Fitting a helical minibinder to a DUF4404 protein

How does a binder grip a surface where small hydrophobic side chains lie among acids and other polar groups? Covering the greasy parts can displace water from their polar neighbors, a cost that new interactions must repay. That is the problem at this mostly helical site on a DUF4404 family protein from a Planctomycetaceae bacterium.

Target sequence: MDTNELNDTLASLHEELTHGQELDEESRERLRVLLDDIRVALDGDPAERESPSSKDGSLGDRLQSAVVEFEAAHPHTSQLIGRIADGLSNMGI

The starting minibinder, 92 residues long: SRRLERSLERFVRRAEKIIERLLKKYPNDARVKRLVKFIKKNIKLAEKYVEKLEKADADEEAIKRAERLFERLLNIFKKKAERVVARIKADS

Backbone model:
């Protein structure tokens, strides 16, 4: 996945957050937090990326858990999250 | 369905073997404990996911998606376990 595809996928995920029909409030807030964390990781120094950001694990771990959490009710959103997780992994994040 | 339940059972068994091997070798390593916690969390999420699919009377395509998700998770667990073990060995 190249940078343009990653950005397109992030834009699609943002559209799901903003105009998604069936996200409950908790799922919406969780996705918003993940999107903000992704944005910070993409803009930050590589050295800063090595620090664990929370008690729930690395950004990659949190994205992978979100794939599972969204899969049953929101398979399209889950697919987008998975593509982002794979893209970030390929970048060393 | 029986296929979905069998797929979940195989996934859980394979994930628990990874946990068992990690804890047998490095029961007190903090990195191993964090990985075991991550694996256990995803087992619980997978069980909830299957419960939702069964209540929705999921079709064959949804079952195939579940099976692909389980294989994706197992590959992630295996890669993380290899990385943690390599880091522990490098520290010793």

All structures here, and all verdicts on whether an edit helps, hurts or leaves binding alone, are computed rather than measured. The binder meets the target with its second and third helices, and each round makes one edit to the running best.

Round 1. Does the F38→M variant represent an improvement in binding? Prediction: no, a regression. On binder helix 2, F38 rests against target D61 and Q64. Methionine keeps D61 but loses Q64, suggesting that a flexible chain covers this patch less well than a flat ring. F38 stays.

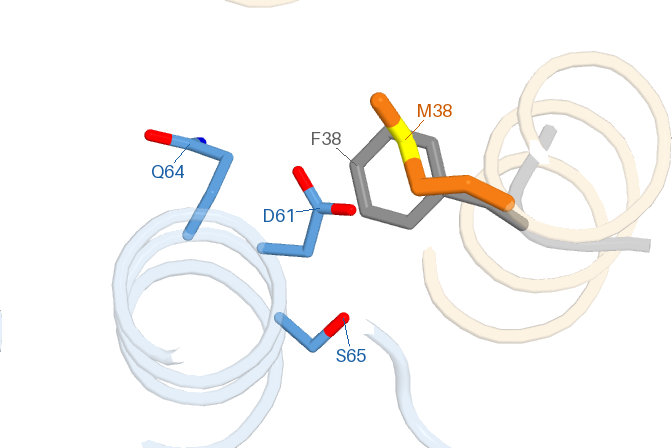
F38→M beside target D61, Q64 and S65, with the old side chain gray, the new one orange and target residues blue. These views use one predicted model apiece and draw its polar contacts as dashes; only those that persist from model to model count as bonds in the text.

Round 2. Does R72→H reduce the binder's affinity? Prediction: yes, it reduces it. From helix 3, R72 hydrogen-bonds to target Q64 and forms a salt bridge with target D86. Histidine is shorter and mostly neutral, so it probably cannot do both jobs, though its modelled placement is too uncertain to tell. The edit is dropped.

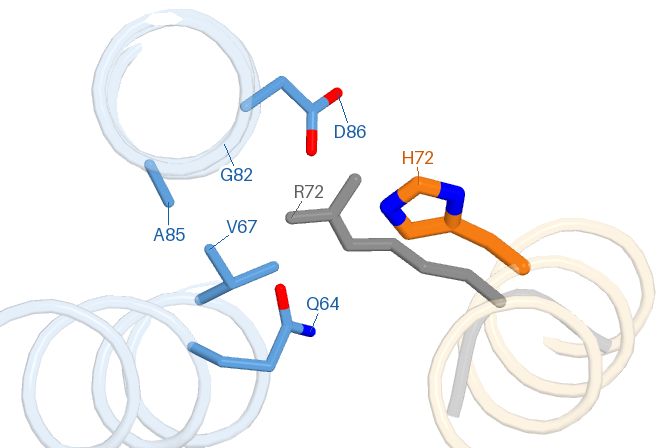
R72→H with target Q64, V67, G82, A85 and D86.

Round 3. Does K79→R compromise recognition of the target? Prediction: no, recognition is essentially unaffected. Neither side chain makes a lasting target contact from this helix 3 position, and the positive charge is preserved. The binder keeps K79.

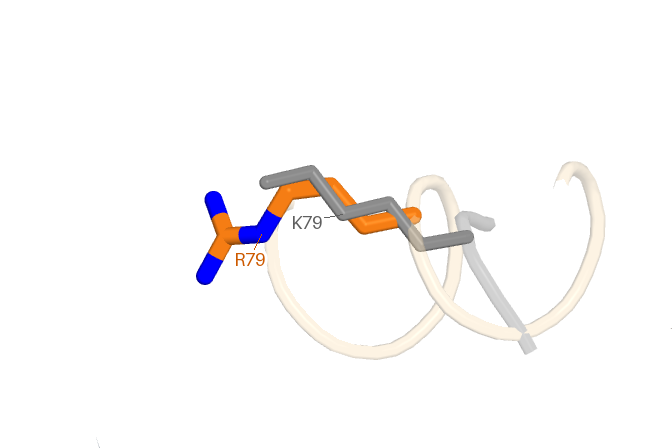
K79→R, with no target residue near enough to draw.

Round 4. Is the F38→R variant an improvement over the running best? Prediction: no, it's a large step backward. The ring lying against target D61 and Q64 is gone, and arginine cannot be placed reliably. A nearby acid is apparently not enough to make a long, charged chain suit this spot, so F38 remains.

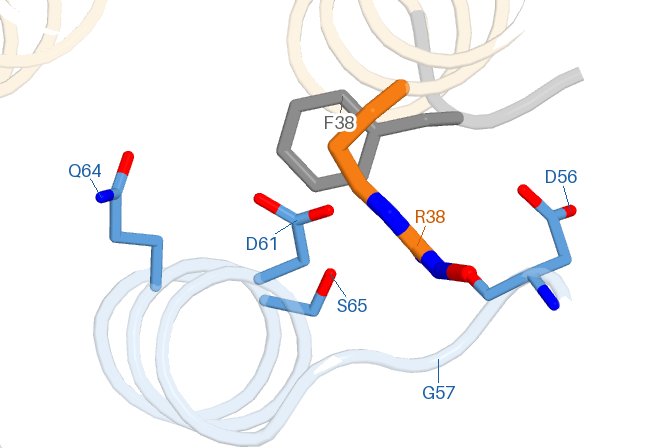
F38→R with target D56, G57, D61, Q64 and S65.

Round 5. Is binding diminished in the I76→F variant? Prediction: yes, diminished. I76, on helix 3, sits against target Q64, while phenylalanine also reaches target G60 and D61. The wider footprint may crowd the interface or shield the acid from water. I76 is retained.

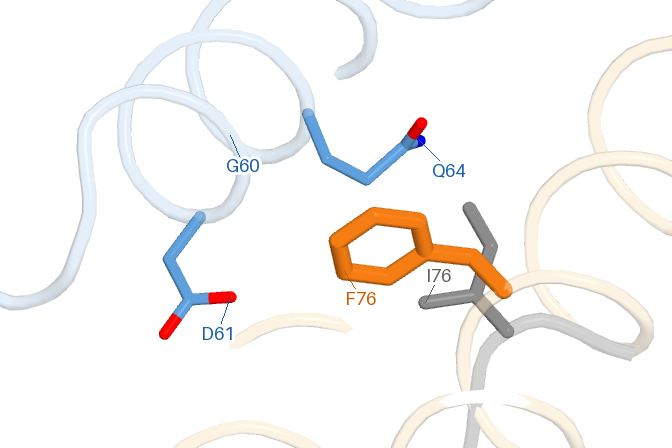
I76→F with target G60, D61 and Q64.

Round 6. Does the E82→R variant represent an improvement in binding? Prediction: no, binding is neither clearly better nor worse. The edit reverses a charge on helix 3, but neither residue steadily engages the target. The starting design is still the running best.

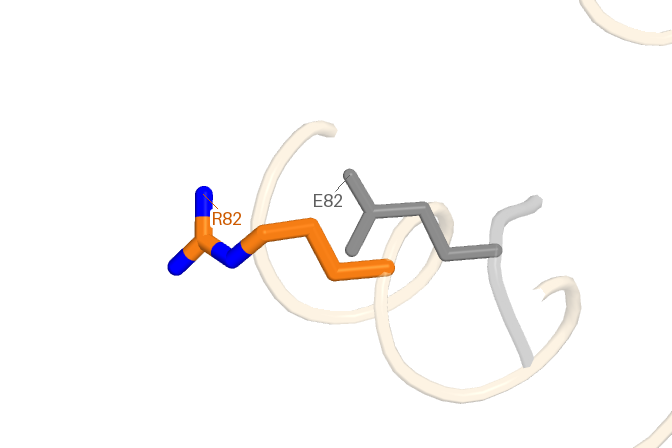
E82→R, with no target residue within drawing range.

Round 7. Does L73→Q reduce the binder's affinity? Prediction: no, it raises it greatly. Leucine at this helix 3 position touches target Q64 and V68. Glutamine keeps only V68, while binder R72 gains a contact with target V67. An amide may suit these partly polar surroundings better, but no new hydrogen bond appears, and the contacts do not fully explain the gain. Q73 is carried forward.

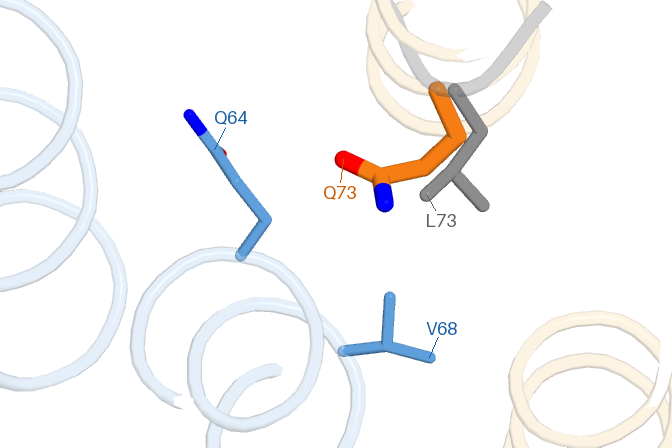
L73→Q with target Q64 and V68.

Round 8. Does Q73→A compromise recognition? Prediction: yes, severely. Alanine gives up target V68 and only grazes target Q64. Elsewhere, binder N42 loses its hydrogen bond to target S65, and binder R72 trades target V67 for G82. Glutamine's length may help seat these neighbors, and Q73 stays.

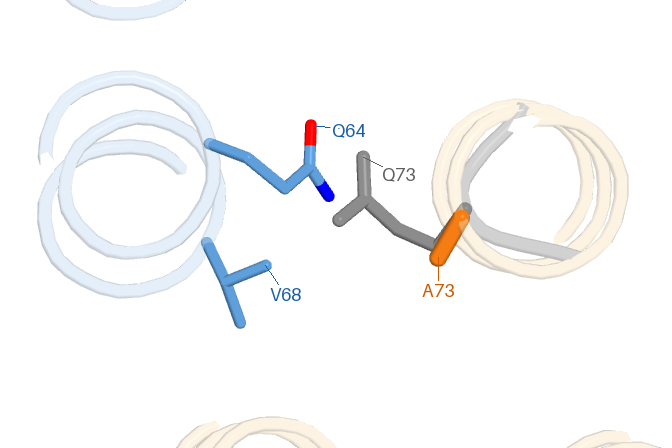
Q73→A with target Q64 and V68.

Round 9. Is the Y49→A variant an improvement over the running best? Prediction: yes, an improvement. On helix 2, Y49 leans on target E71 and A72, whereas alanine just brushes target V68 and A72. Binder R65 also gains a contact with target P75, so removing the bulky ring may let this end of the interface settle. A49 joins Q73 in the running best.

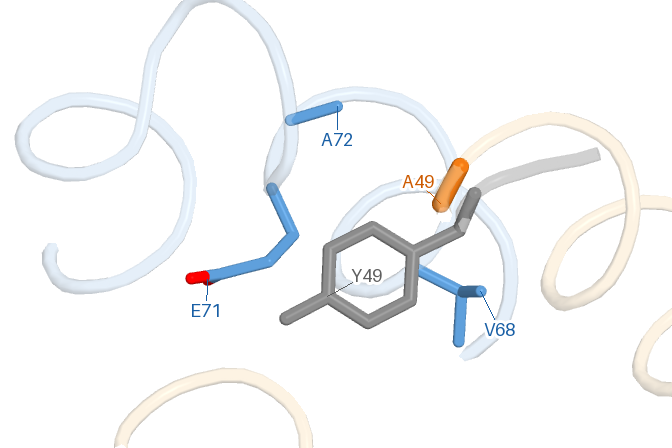
Y49→A with target V68, E71 and A72.

Round 10. Is binding diminished in the R72→Q variant? Prediction: yes, sharply. Arginine hydrogen-bonds to target Q64, lies against V67 and pairs with D86, while glutamine holds no stable target contact. As with histidine, the likely problem is lost reach and charge. R72 is kept.

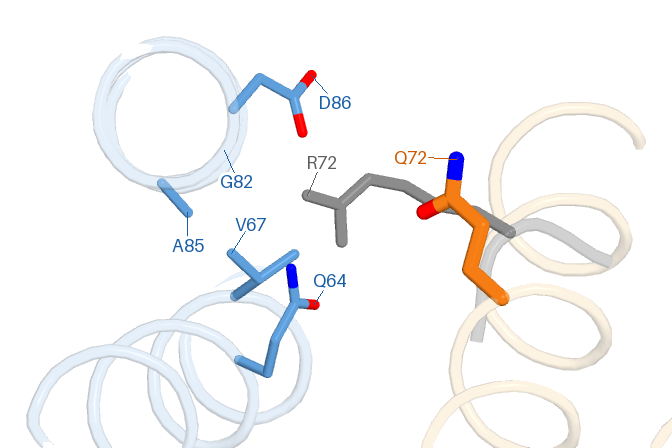
R72→Q with target Q64, V67, G82, A85 and D86.

Round 11. Does the R65→F variant represent an improvement in binding? Prediction: no, a major regression. R65, on helix 3, forms a salt bridge with target E71 and touches target P75. Phenylalanine meets target E71 and Q79, but covers the acid without balancing its charge, a plausible source of the penalty. The edit is discarded.

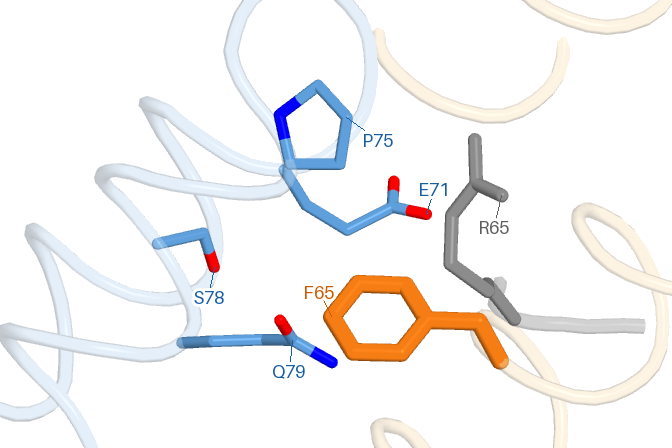
R65→F with target E71, P75, S78 and Q79.

Round 12. Does L69→A reduce the binder's affinity? Prediction: yes, by a wide margin. From helix 3, L69 nestles against target V68 and E71. Alanine probably leaves a gap there, although the variant's modelled arrangement is too uncertain to confirm it. L69 remains.

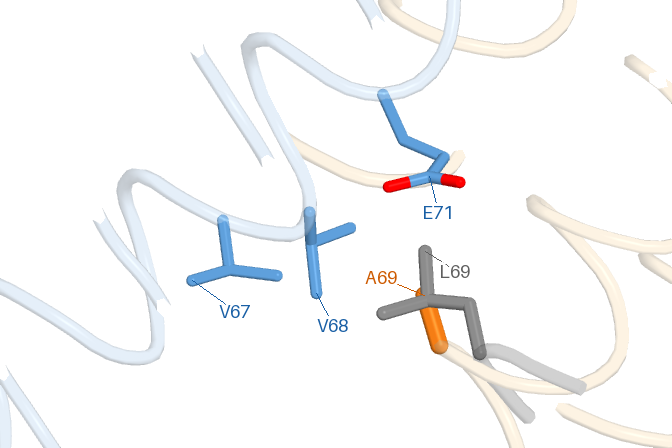
L69→A with target V67, V68 and E71.

Round 13. Does F38→H compromise recognition? Prediction: no, recognition is about the same. Histidine preserves the contacts with target D61 and Q64 and adds a hydrogen bond to the latter, while binder R72 loses target V67. Set beside methionine and arginine, this suggests that a flat ring matters more here than hydrophobicity. Without a clear gain, F38 stays.

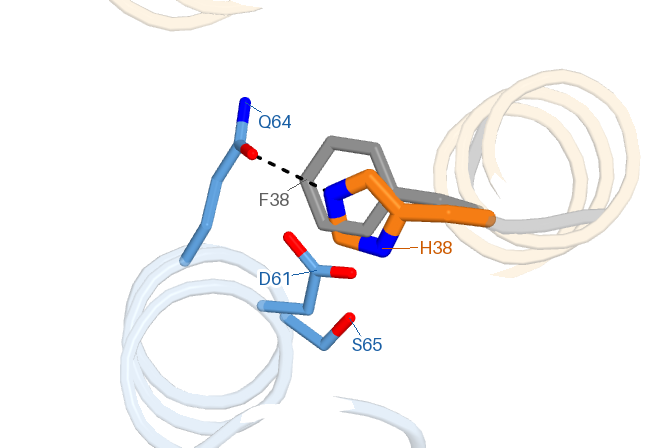
F38→H with target D61, Q64 and S65.

Round 14. Is the K55→E variant an improvement over the running best? Prediction: no, it's on par. This helix 2 position has no persistent target contact before or after, which probably explains why reversing its charge matters little. K55 is retained.

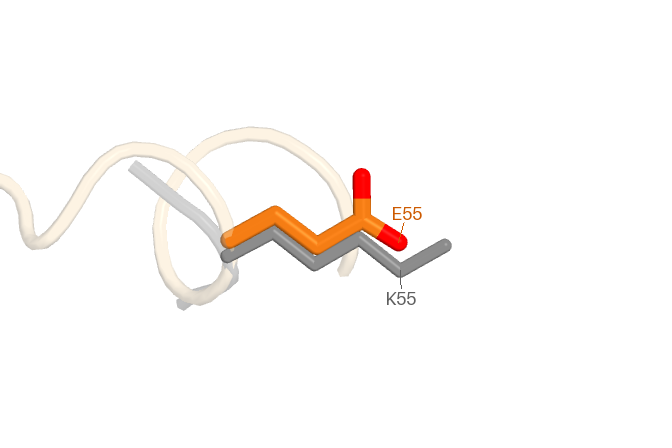
K55→E, with no target residue close enough to show.

Round 15. Is binding diminished in the L69→Y variant? Prediction: yes, greatly diminished. Leucine fits against target V68 and E71, but tyrosine has no dependable placement. Since alanine also fares badly, the spot seems to need a medium-sized hydrophobic side chain. The binder keeps L69.

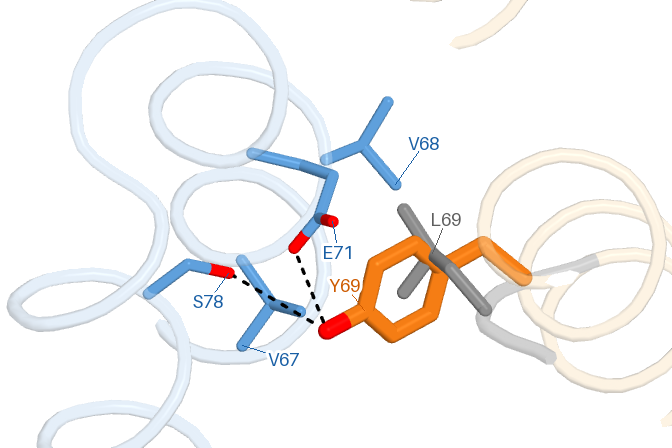
L69→Y with target V67, V68, E71 and S78.

Round 16. Does the A46→E variant represent an improvement in binding? Prediction: no, a regression. A46, on helix 2, only skims target V68. Glutamate makes fuller contact with it, while binder R72 loses target V67. Pressing a charge against valine, on an already acidic surface, is probably unfavorable. A46 stays.

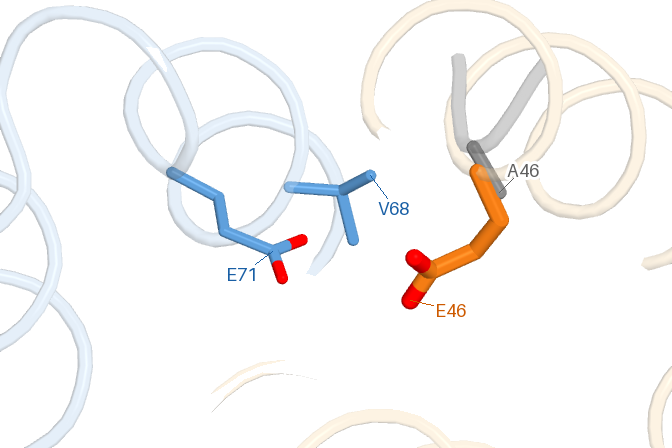
A46→E with target V68 and E71.

The best design overall comes from round 9 and carries L73→Q and Y49→A. It is predicted to bind far better than the start, and its interface is modelled with confidence.

Final sequence: SRRLERSLERFVRRAEKIIERLLKKYPNDARVKRLVKFIKKNIKLAEKAVEKLEKADADEEAIKRAERLFERQLNIFKKKAERVVARIKADS

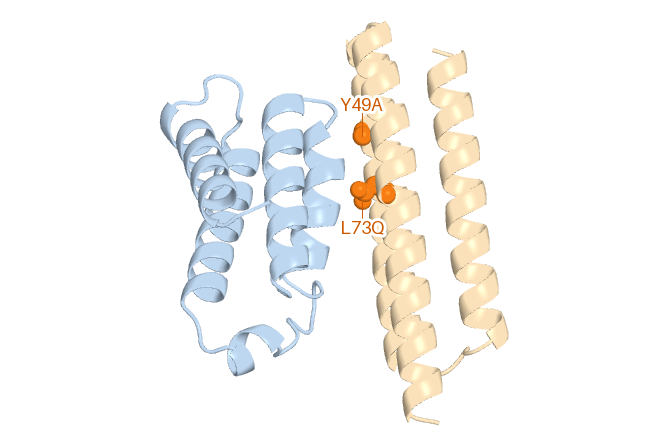
The final complex, with the target pale blue, the binder pale orange and side chains that differ from the start as orange spheres.

What does this target want from a binder? The predictions favor a well-fitted center over target V68, flanked by positive charges. In that center, binder position 69 prefers leucine to a much smaller or larger residue, and position 73 prefers glutamine to leucine or alanine. On the flanks, binder R65 pairs with target E71, and binder R72 links target Q64 and D86. Binder position 38 favors a flat ring, either phenylalanine or histidine.

The modelled interface also includes binder K80 paired with target D61, binder N42 hydrogen-bonded to target S65, binder L45 across target S65, V68 and E69, and binder K52 and L53 against target A72. None of these is edited, so their preferences remain open.

The predictions argue against replacing the salt-bridging arginines, placing bulky rings at binder positions 49, 69 or 76, or putting an acid at 46. They favor alanine at 46 and 49 and isoleucine at 76, and are indifferent to the edits tried at 55, 79 and 82. On this surface, a side chain that touches more of the target is not necessarily predicted to bind it better.